# Mutating a nanobody against a DUF3244 domain-containing protein

The surface this nanobody covers on its target, a DUF3244 domain-containing protein, is made mostly of strands. It runs along the start of the chain and takes in a few residues near the far end.

Target sequence: MKEVSLPAAIVHLSVVLPRFSEVGSYNVNVSKDKTGSQIIATGAGNAVERDGGKVSVNVMLDLRAAKPGAYFLATVRGTDNGTYYYPLKIN

Starting nanobody: QVQLQESGGGLVQAGGSLRLSCAASGRTDSLHSTAWFRQTPGKEREFVAAIIPSAEILLYADSVKGRLTISRGNAKNTVSLQMNVLKPDDTAVYYCAAKRSASVRTYEYWGQGTQVTVSS

Predicted starting complex, target first:
């Protein structure tokens, strides 16, 4: 299970992207649903190759105004908007 | 039950480095996340960093971004906190904590803490 828990604070994330992900520009969004509407936080980062051929991106998210509850964390590839979702709890 | 034991604290000059370790024992197979917190006397416990292994996500408080790095340790069931370019403001007791589920608001398991003192 890939559920993610984040505090309602300013956080810096390092996210290892799915296998075969491209390096380059990504956005990481927090939203109420998977439709891409009602984004409550977003951060941008440049994904780079790390040890073992894994690709990861670092972003900052400001979650201080988020109410506790269920959300989605999404990684969005800049070149084509390819999107991967995680179920997210903000505590 | 899960038990957590911190190690690696000590006295270091400003600009220096320390590596803290947190060893977990007991029923560790279902832990959702392991985190580091720190506390100075008279202040509330402050979140520092966490690792969520199943999602391969690391997270850091804004105050420590770029200087502290959380990772899996070399030994089984260990988590490390590498602390670089230490400042006097980093002086605190550092606690390892863990929880079993994303839905739990607070961390359920805590170590006894390890003192880090950074001299100017």
């Amino acid at each position: 299970m890939k559920e993610v828990s984040l505090p309602a604070a300013i956080v810096h994330l390092s996210v290892v992207l799915p296998r075969f992900s491209e390096v380059g520009s990504y956005n990481v969004n927090v939203s109420k649903d998977k439709t891409g509407s009602q984004i409550i936080a977003t951060g941008a980062g440049n994904a780079v190759e790390r040890d073992g051929g894994k690709v990861s991106v670092n972003v900052m998210l400001d979650l201080r105004a988020a109410k506790p509850g269920a959300y989605f964390l999404a990684t969005v590839r800049g070149t084509d908007n390819g999107t991967y979702y995680y179920p997210l709890k903000i505590n | 039950q899960v038990q957590l034991q911190e190690s690696g604290g000590g006295l270091v000059q400003a600009g220096g480095s320390l590596r803290l370790s947190c060893a977990a024992s007991g029923r560790t197979d279902s832990l959702h996340s392991t985190a580091w917190f720190r506390q100075t006397p008279g202040k509330e416990r402050e979140f520092v960093a966490a690792i969520i292994p199943s999602a391969e996500i690391l997270l850091y408080a804004d105050s420590v971004k770029g200087r502290l790095t959380i990772s899996r340790g070399n030994a089984k069931n260990t988590v490390s906190l590498q602390m670089n370019v230490l400042k006097p403001d980093d002086t605190a007791v550092y606690y390892c904590a863990a929880k079993r589920s994303a839905s739990v608001r607070t961390y359920e398991y805590w170590g006894q803490g390890t003192q880090v003192t950074v001299s100017s």

Numbering is sequential along each chain and follows no antibody scheme. Every structure here, and every verdict on binding, comes from computation rather than measurement. Each variant is built on and compared with the baseline, the best design so far.

## His32 to Gln

Problem: The binder's His32, in CDR1, grazes target Glu3, Val4 and Ser5. Would we regret ordering His32 to Gln?

Solution: Probably; predicted binding gets far worse, and no reliable pose emerges. The ring may matter more than its light contacts suggest, perhaps by shaping the loop.

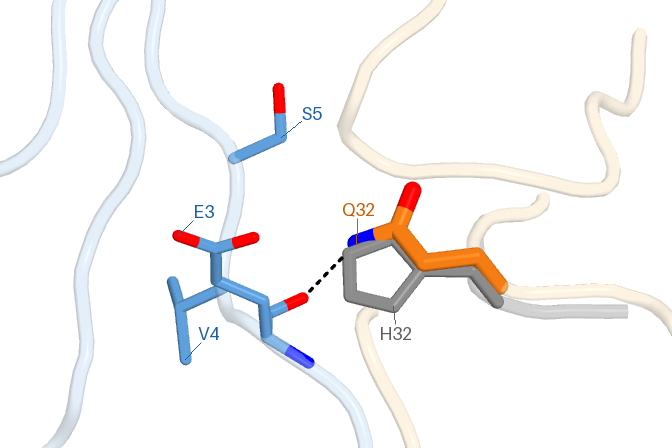
His32 to Gln beside target Glu3, Val4 and Ser5, with the old side chain gray, the new one orange and the target blue. The close-ups each come from a single predicted structure, whose polar contacts are dashed; the text goes by what most predictions agree on, which may be fewer bonds.

## Ser54 to Asp, Glu108 to Gln

Problem: Ser54 in CDR2 brushes target Met1 and Lys2, while Glu108 in CDR3 has no steady contact. Is changing them to Asp and Gln an upgrade or a downgrade?

Solution: A large predicted downgrade. Yet Asp54 packs against target Lys2 with a backbone hydrogen bond, and binder His32 gains a bond to the backbone of target Glu3. These contacts do not explain the loss.

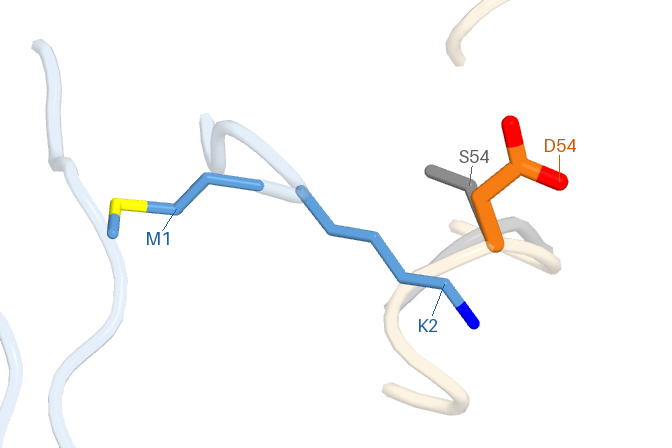
Ser54 to Asp beside target Met1 and Lys2.

## Ala102 to Pro, Ser103 to Asn

Problem: In CDR3, Ala102 packs against target Glu3 and Ser5 and makes backbone hydrogen bonds to Ser5 and Asn91. Ser103 skims target Glu3, Lys89 and Asn91. What happens with Pro and Asn in their places?

Solution: Binding likely falls sharply. Pro102 keeps the bonds but stops packing on target Ser5, while Asn103 rests on target Lys89. Proline's rigid ring may fit poorly, though either mutation could be responsible.

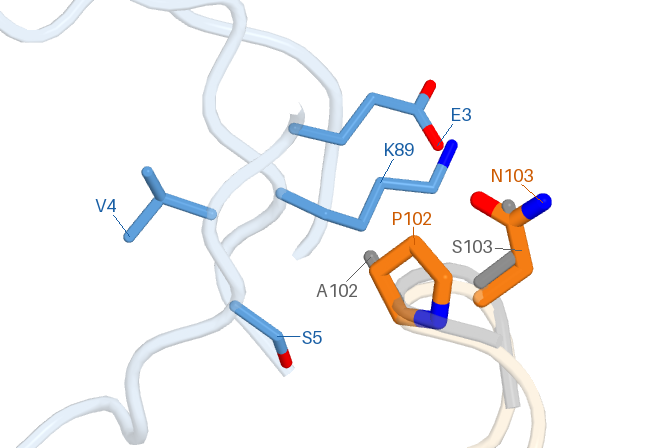
Ala102 to Pro and Ser103 to Asn near target Glu3, Val4, Ser5 and Lys89.

## Asp29 to Ser, Glu108 to Gln

Problem: Neither Asp29 in CDR1 nor Glu108 touches the target steadily. Explain what changing them to Ser and Gln does to binding.

Solution: It enhances predicted binding, and both mutations enter the baseline. Neither new residue makes steady contact. Removing negative charge may help, but the contacts offer no explanation.

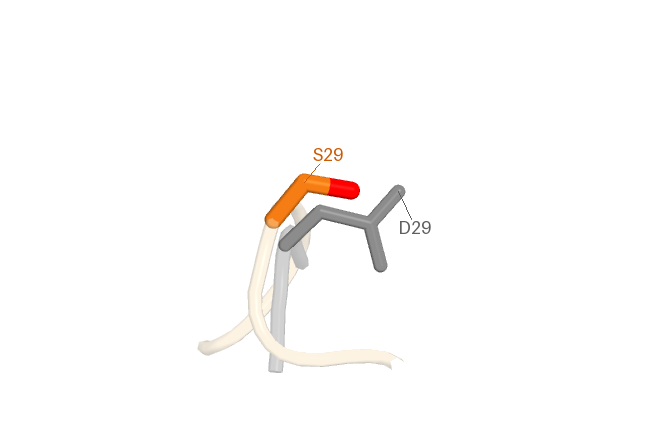
Asp29 to Ser, with no target residue close enough to draw.

## Ala102 to Gly, Val104 to Ser

Problem: Ala102 now packs against target Glu3, Ser5 and Lys89, with a backbone bond to Asn91, which binder Val104 only grazes. Would we regret ordering Gly102 with Ser104?

Solution: Probably; computed binding is much worse, with no dependable pose. Trimming both side chains may cost packing and loosen CDR3.

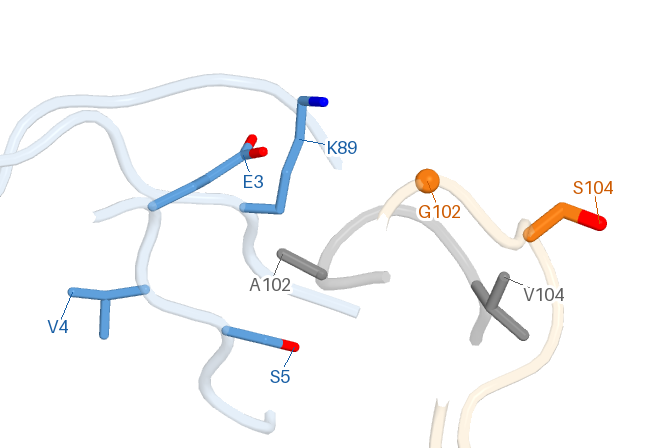
Ala102 to Gly and Val104 to Ser, laid onto the earlier design's pose near target Glu3, Val4, Ser5 and Lys89.

## Lys99 to Arg

Problem: Lys99 in CDR3 hydrogen-bonds to target Ser5. Is Arg an upgrade or a downgrade?

Solution: A steep predicted downgrade, leaving the pose uncertain. The charge is preserved, so the bond probably depends on lysine's reach and compact tip.

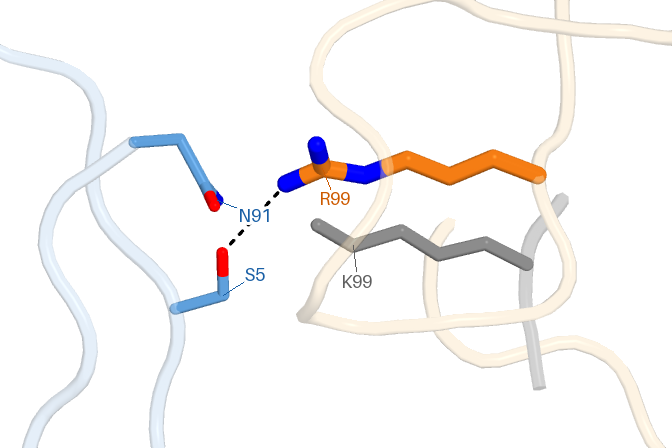
Lys99 to Arg near target Ser5 and Asn91.

## Ser54 to Val, Leu59 to Thr

Problem: In CDR2, Ser54 brushes target Lys2, and Leu59 packs against target Leu6. What happens when they become Val and Thr?

Solution: Binding likely drops a long way, and the complex cannot be modelled reliably. Valine may crowd the loop, or threonine's hydroxyl may suit a nonpolar patch poorly.

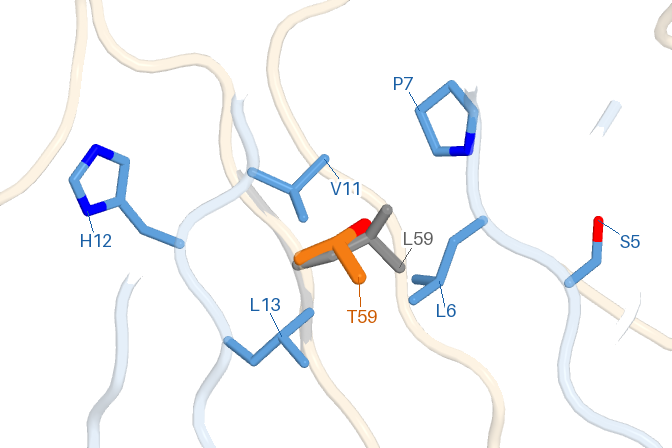
Leu59 to Thr near target Leu6, Pro7 and Leu13.

## His32 to Val, Leu58 to Tyr

Problem: His32 lightly touches target Glu3 to Ser5. Leu58 in CDR2 packs against target Ser14 and pairs with it backbone to backbone. Explain what Val32 with Tyr58 does.

Solution: It severely impairs predicted binding. Tyr58 keeps leucine's contacts, but Val32 has no steady partner and binder Ala102 stops packing on target Ser5. Losing histidine is the likelier cause, given the earlier result with Gln32.

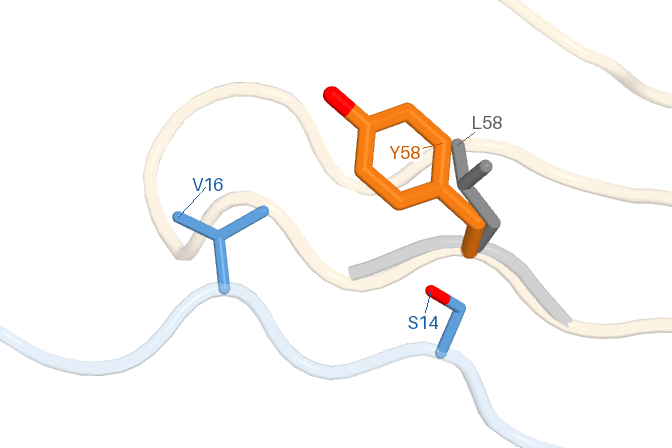
Leu58 to Tyr beside target Ser14 and Val16.

## Ile57 to Thr, Ala102 to Ile

Problem: Ile57 in CDR2 packs against target Val4, Val15 and Tyr86, while Ala102 nestles against target Glu3, Ser5 and Lys89. Would we regret ordering Thr57 with Ile102?

Solution: Probably; predicted binding is far weaker, without a trustworthy pose. Threonine brings polarity into a hydrophobic patch and isoleucine adds bulk in close quarters, so either could be at fault.

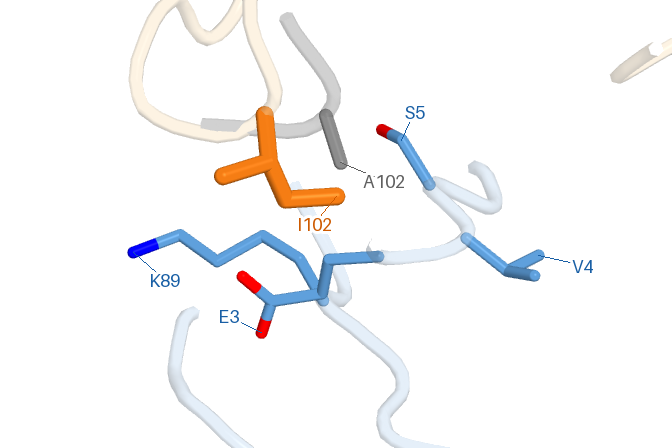
Ala102 to Ile near target Glu3, Val4, Ser5 and Lys89.

## Leu58 to Val

Problem: Leu58 rests on target Ser14, and their backbones hydrogen-bond. Is Val an upgrade or a downgrade?

Solution: A predicted upgrade, and the new baseline. Val58 keeps those contacts, and binder Leu59 gains packing on target Leu13. Beta-branched residues favor extended backbones, so valine may steady the strand pairing.

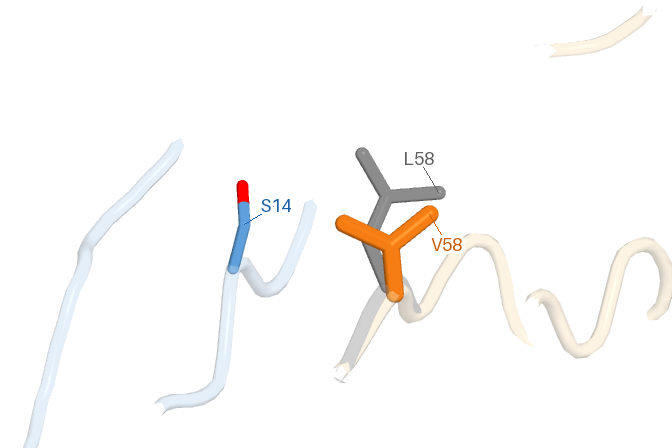
Leu58 to Val beside target Ser14.

## Ser30 to Gly, Val58 to Thr

Problem: Ser30 in CDR1 has no steady contact, while Val58 packs and pairs with target Ser14. What happens when they become Gly and Thr?

Solution: Binding likely goes up, and both mutations are carried forward. Gly30 makes no steady contact, and Thr58 keeps the backbone bond without the packing. Threonine is also beta-branched and may suit this polar neighbor, but the credit cannot be divided.

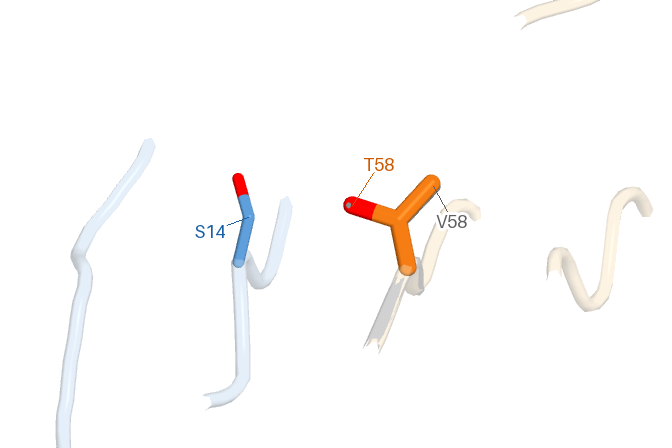
Val58 to Thr beside target Ser14.

## Ile57 to Met

Problem: Ile57 now packs against target Val4 and Val15. Explain what Met does to binding.

Solution: It leaves predicted binding about unchanged, so Ile57 stays. Met57 also reaches target Leu13 and Tyr86, and binder His32 and Leu59 gain contacts, while Ala102 loses its packing on target Lys89. Methionine's flexibility may offset its wider reach.

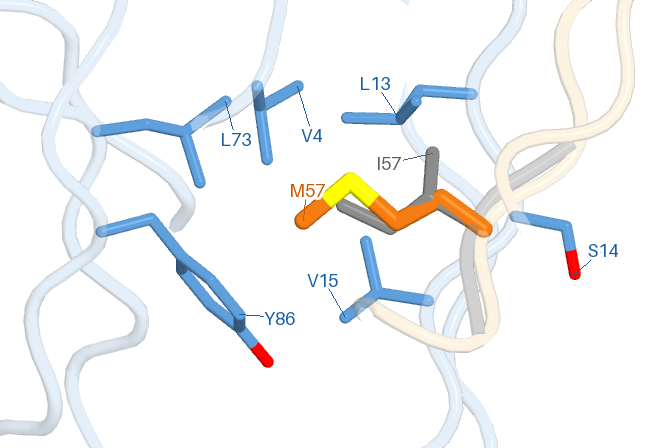
Ile57 to Met among target Val4, Leu13, Val15 and Tyr86.

## His32 to Leu, Glu56 to Leu

Problem: His32 now packs against target Val4 and Ser5. Glu56 in CDR2 packs and pairs backbones with target Val16, and forms a salt bridge with target Lys54. Would we regret ordering Leu at both positions?

Solution: Probably; computed binding worsens greatly, and no convincing pose is found. Leucine supplies neither the ring nor the salt bridge, and either loss might suffice.

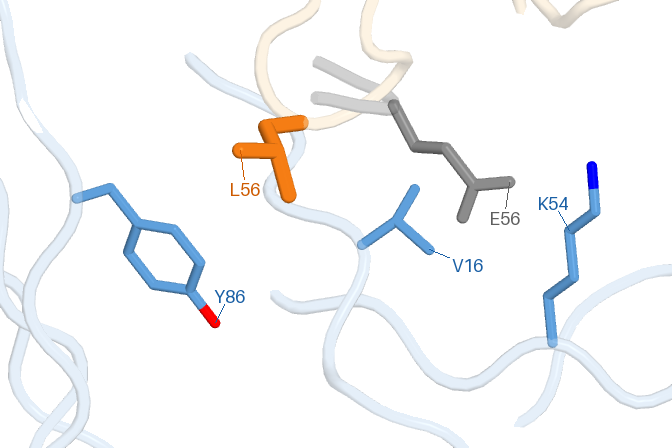
Glu56 to Leu near target Val16, Lys54 and Tyr86.

## Lys99 to Tyr, Arg105 to Asn

Problem: Lys99 bonds to target Ser5, and Arg105, also in CDR3, packs against target Asn91. Is Tyr99 with Asn105 an upgrade or a downgrade?

Solution: A major predicted downgrade, with the pose unresolved. Losing lysine may be enough, as Arg99 suggests, though the shorter Asn105 could contribute.

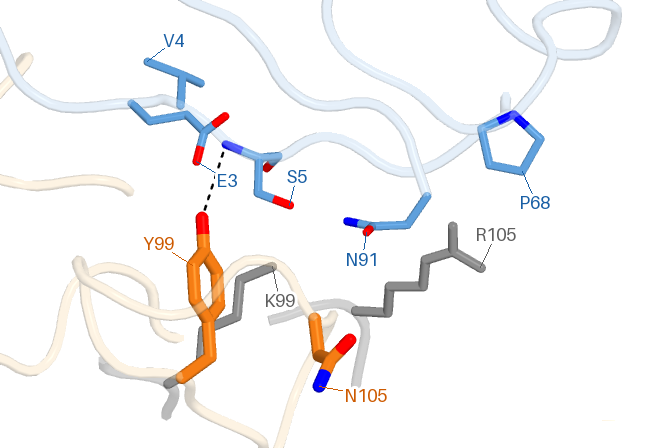
Lys99 to Tyr and Arg105 to Asn near target Glu3, Ser5, Pro68 and Asn91.

## His32 to Tyr, Ile57 to Leu

Problem: His32 lies against target Val4 and Ser5, and Ile57 against target Val4 and Val15. What happens when they become Tyr and Leu?

Solution: Binding likely plunges, and no credible pose appears. Since position 57 tolerates Met, suspicion falls on replacing histidine, although leucine's different branching could also matter.

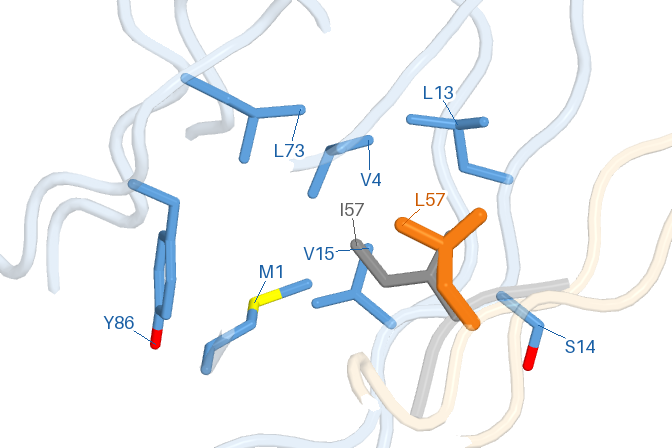
Ile57 to Leu among target Val4, Leu13, Val15 and Tyr86.

## Ile52 to Glu, Ser54 to Lys

Problem: Ile52 in CDR2 packs against target Val4, and Ser54 grazes target Lys2 and Glu3. Explain what Glu52 with Lys54 does.

Solution: It leaves predicted binding much the same, and the baseline stands. Glu52 packs on target Ser5 and bonds to its backbone, while Lys54 only brushes target Lys2. New polar contacts may compensate for the lost hydrophobic one.

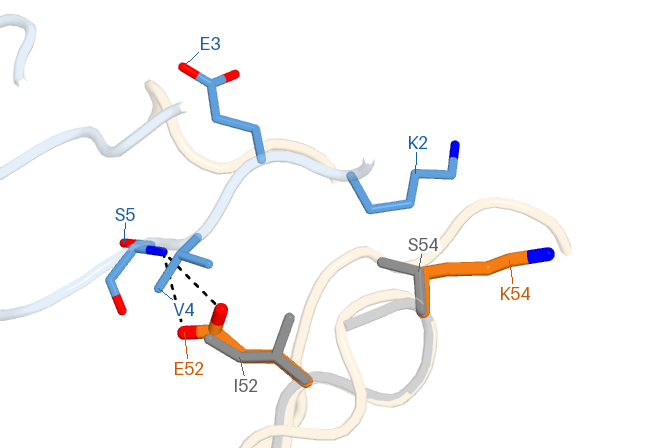
Ile52 to Glu and Ser54 to Lys near target Lys2, Glu3, Val4 and Ser5.

## Leu59 to Ala

Problem: Leu59 packs against target Leu6 and Leu13. Would we regret ordering Leu59 to Ala?

Solution: Not really; predicted binding is about the same, and Leu59 stays. Ala59 merely skims target Leu6, His12 and Leu13, so leucine's packing seems dispensable.

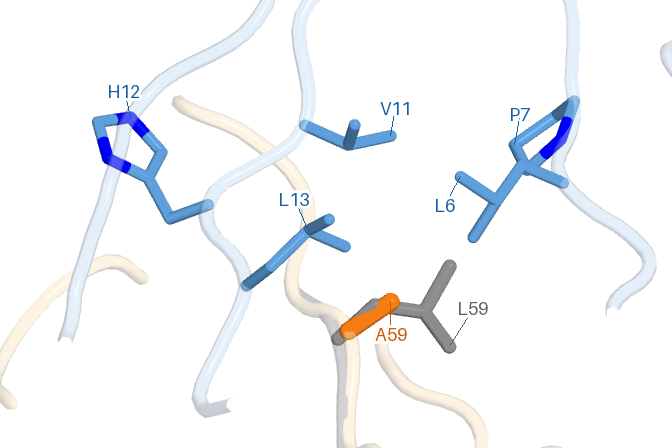
Leu59 to Ala near target Leu6, His12 and Leu13.

## What this target wants

The best design carries Ser29, Gly30, Thr58 and Gln108. It has a confidently modelled interface and is predicted to bind far better than the starting nanobody.

Final nanobody: QVQLQESGGGLVQAGGSLRLSCAASGRTSGLHSTAWFRQTPGKEREFVAAIIPSAEITLYADSVKGRLTISRGNAKNTVSLQMNVLKPDDTAVYYCAAKRSASVRTYQYWGQGTQVTVSS

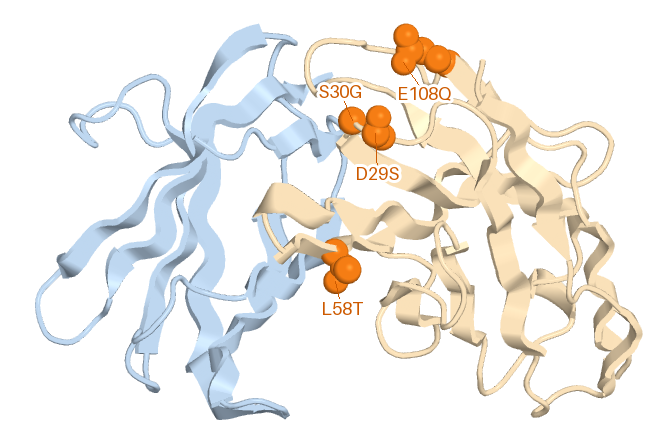
The final complex, with the target pale blue, the binder pale orange and side chains that differ from the start as orange spheres.

The predictions favor a binder that pairs with the target's strand: Glu56, Thr58 and framework Tyr60 bond backbone to backbone with target Val16, Ser14 and His12. Along this stretch they favor an acid at 56 facing target Lys54, hydrophobic Ile or Met at 57, and beta-branched Val or Thr at 58. Framework Asp62 and Lys65 also meet target His12, but their importance is untested.

Around target Ser5, the predictions favor keeping binder His32, Lys99 and the small Ala102, with Ser103 and Arg105 meeting target Lys89 and Asn91. Positions 52 and 59 look more forgiving. Avoid replacing His32 or Lys99, even conservatively, and be wary of changing Ala102, although it was only mutated alongside other residues. Extra contacts alone do not ensure better predicted binding.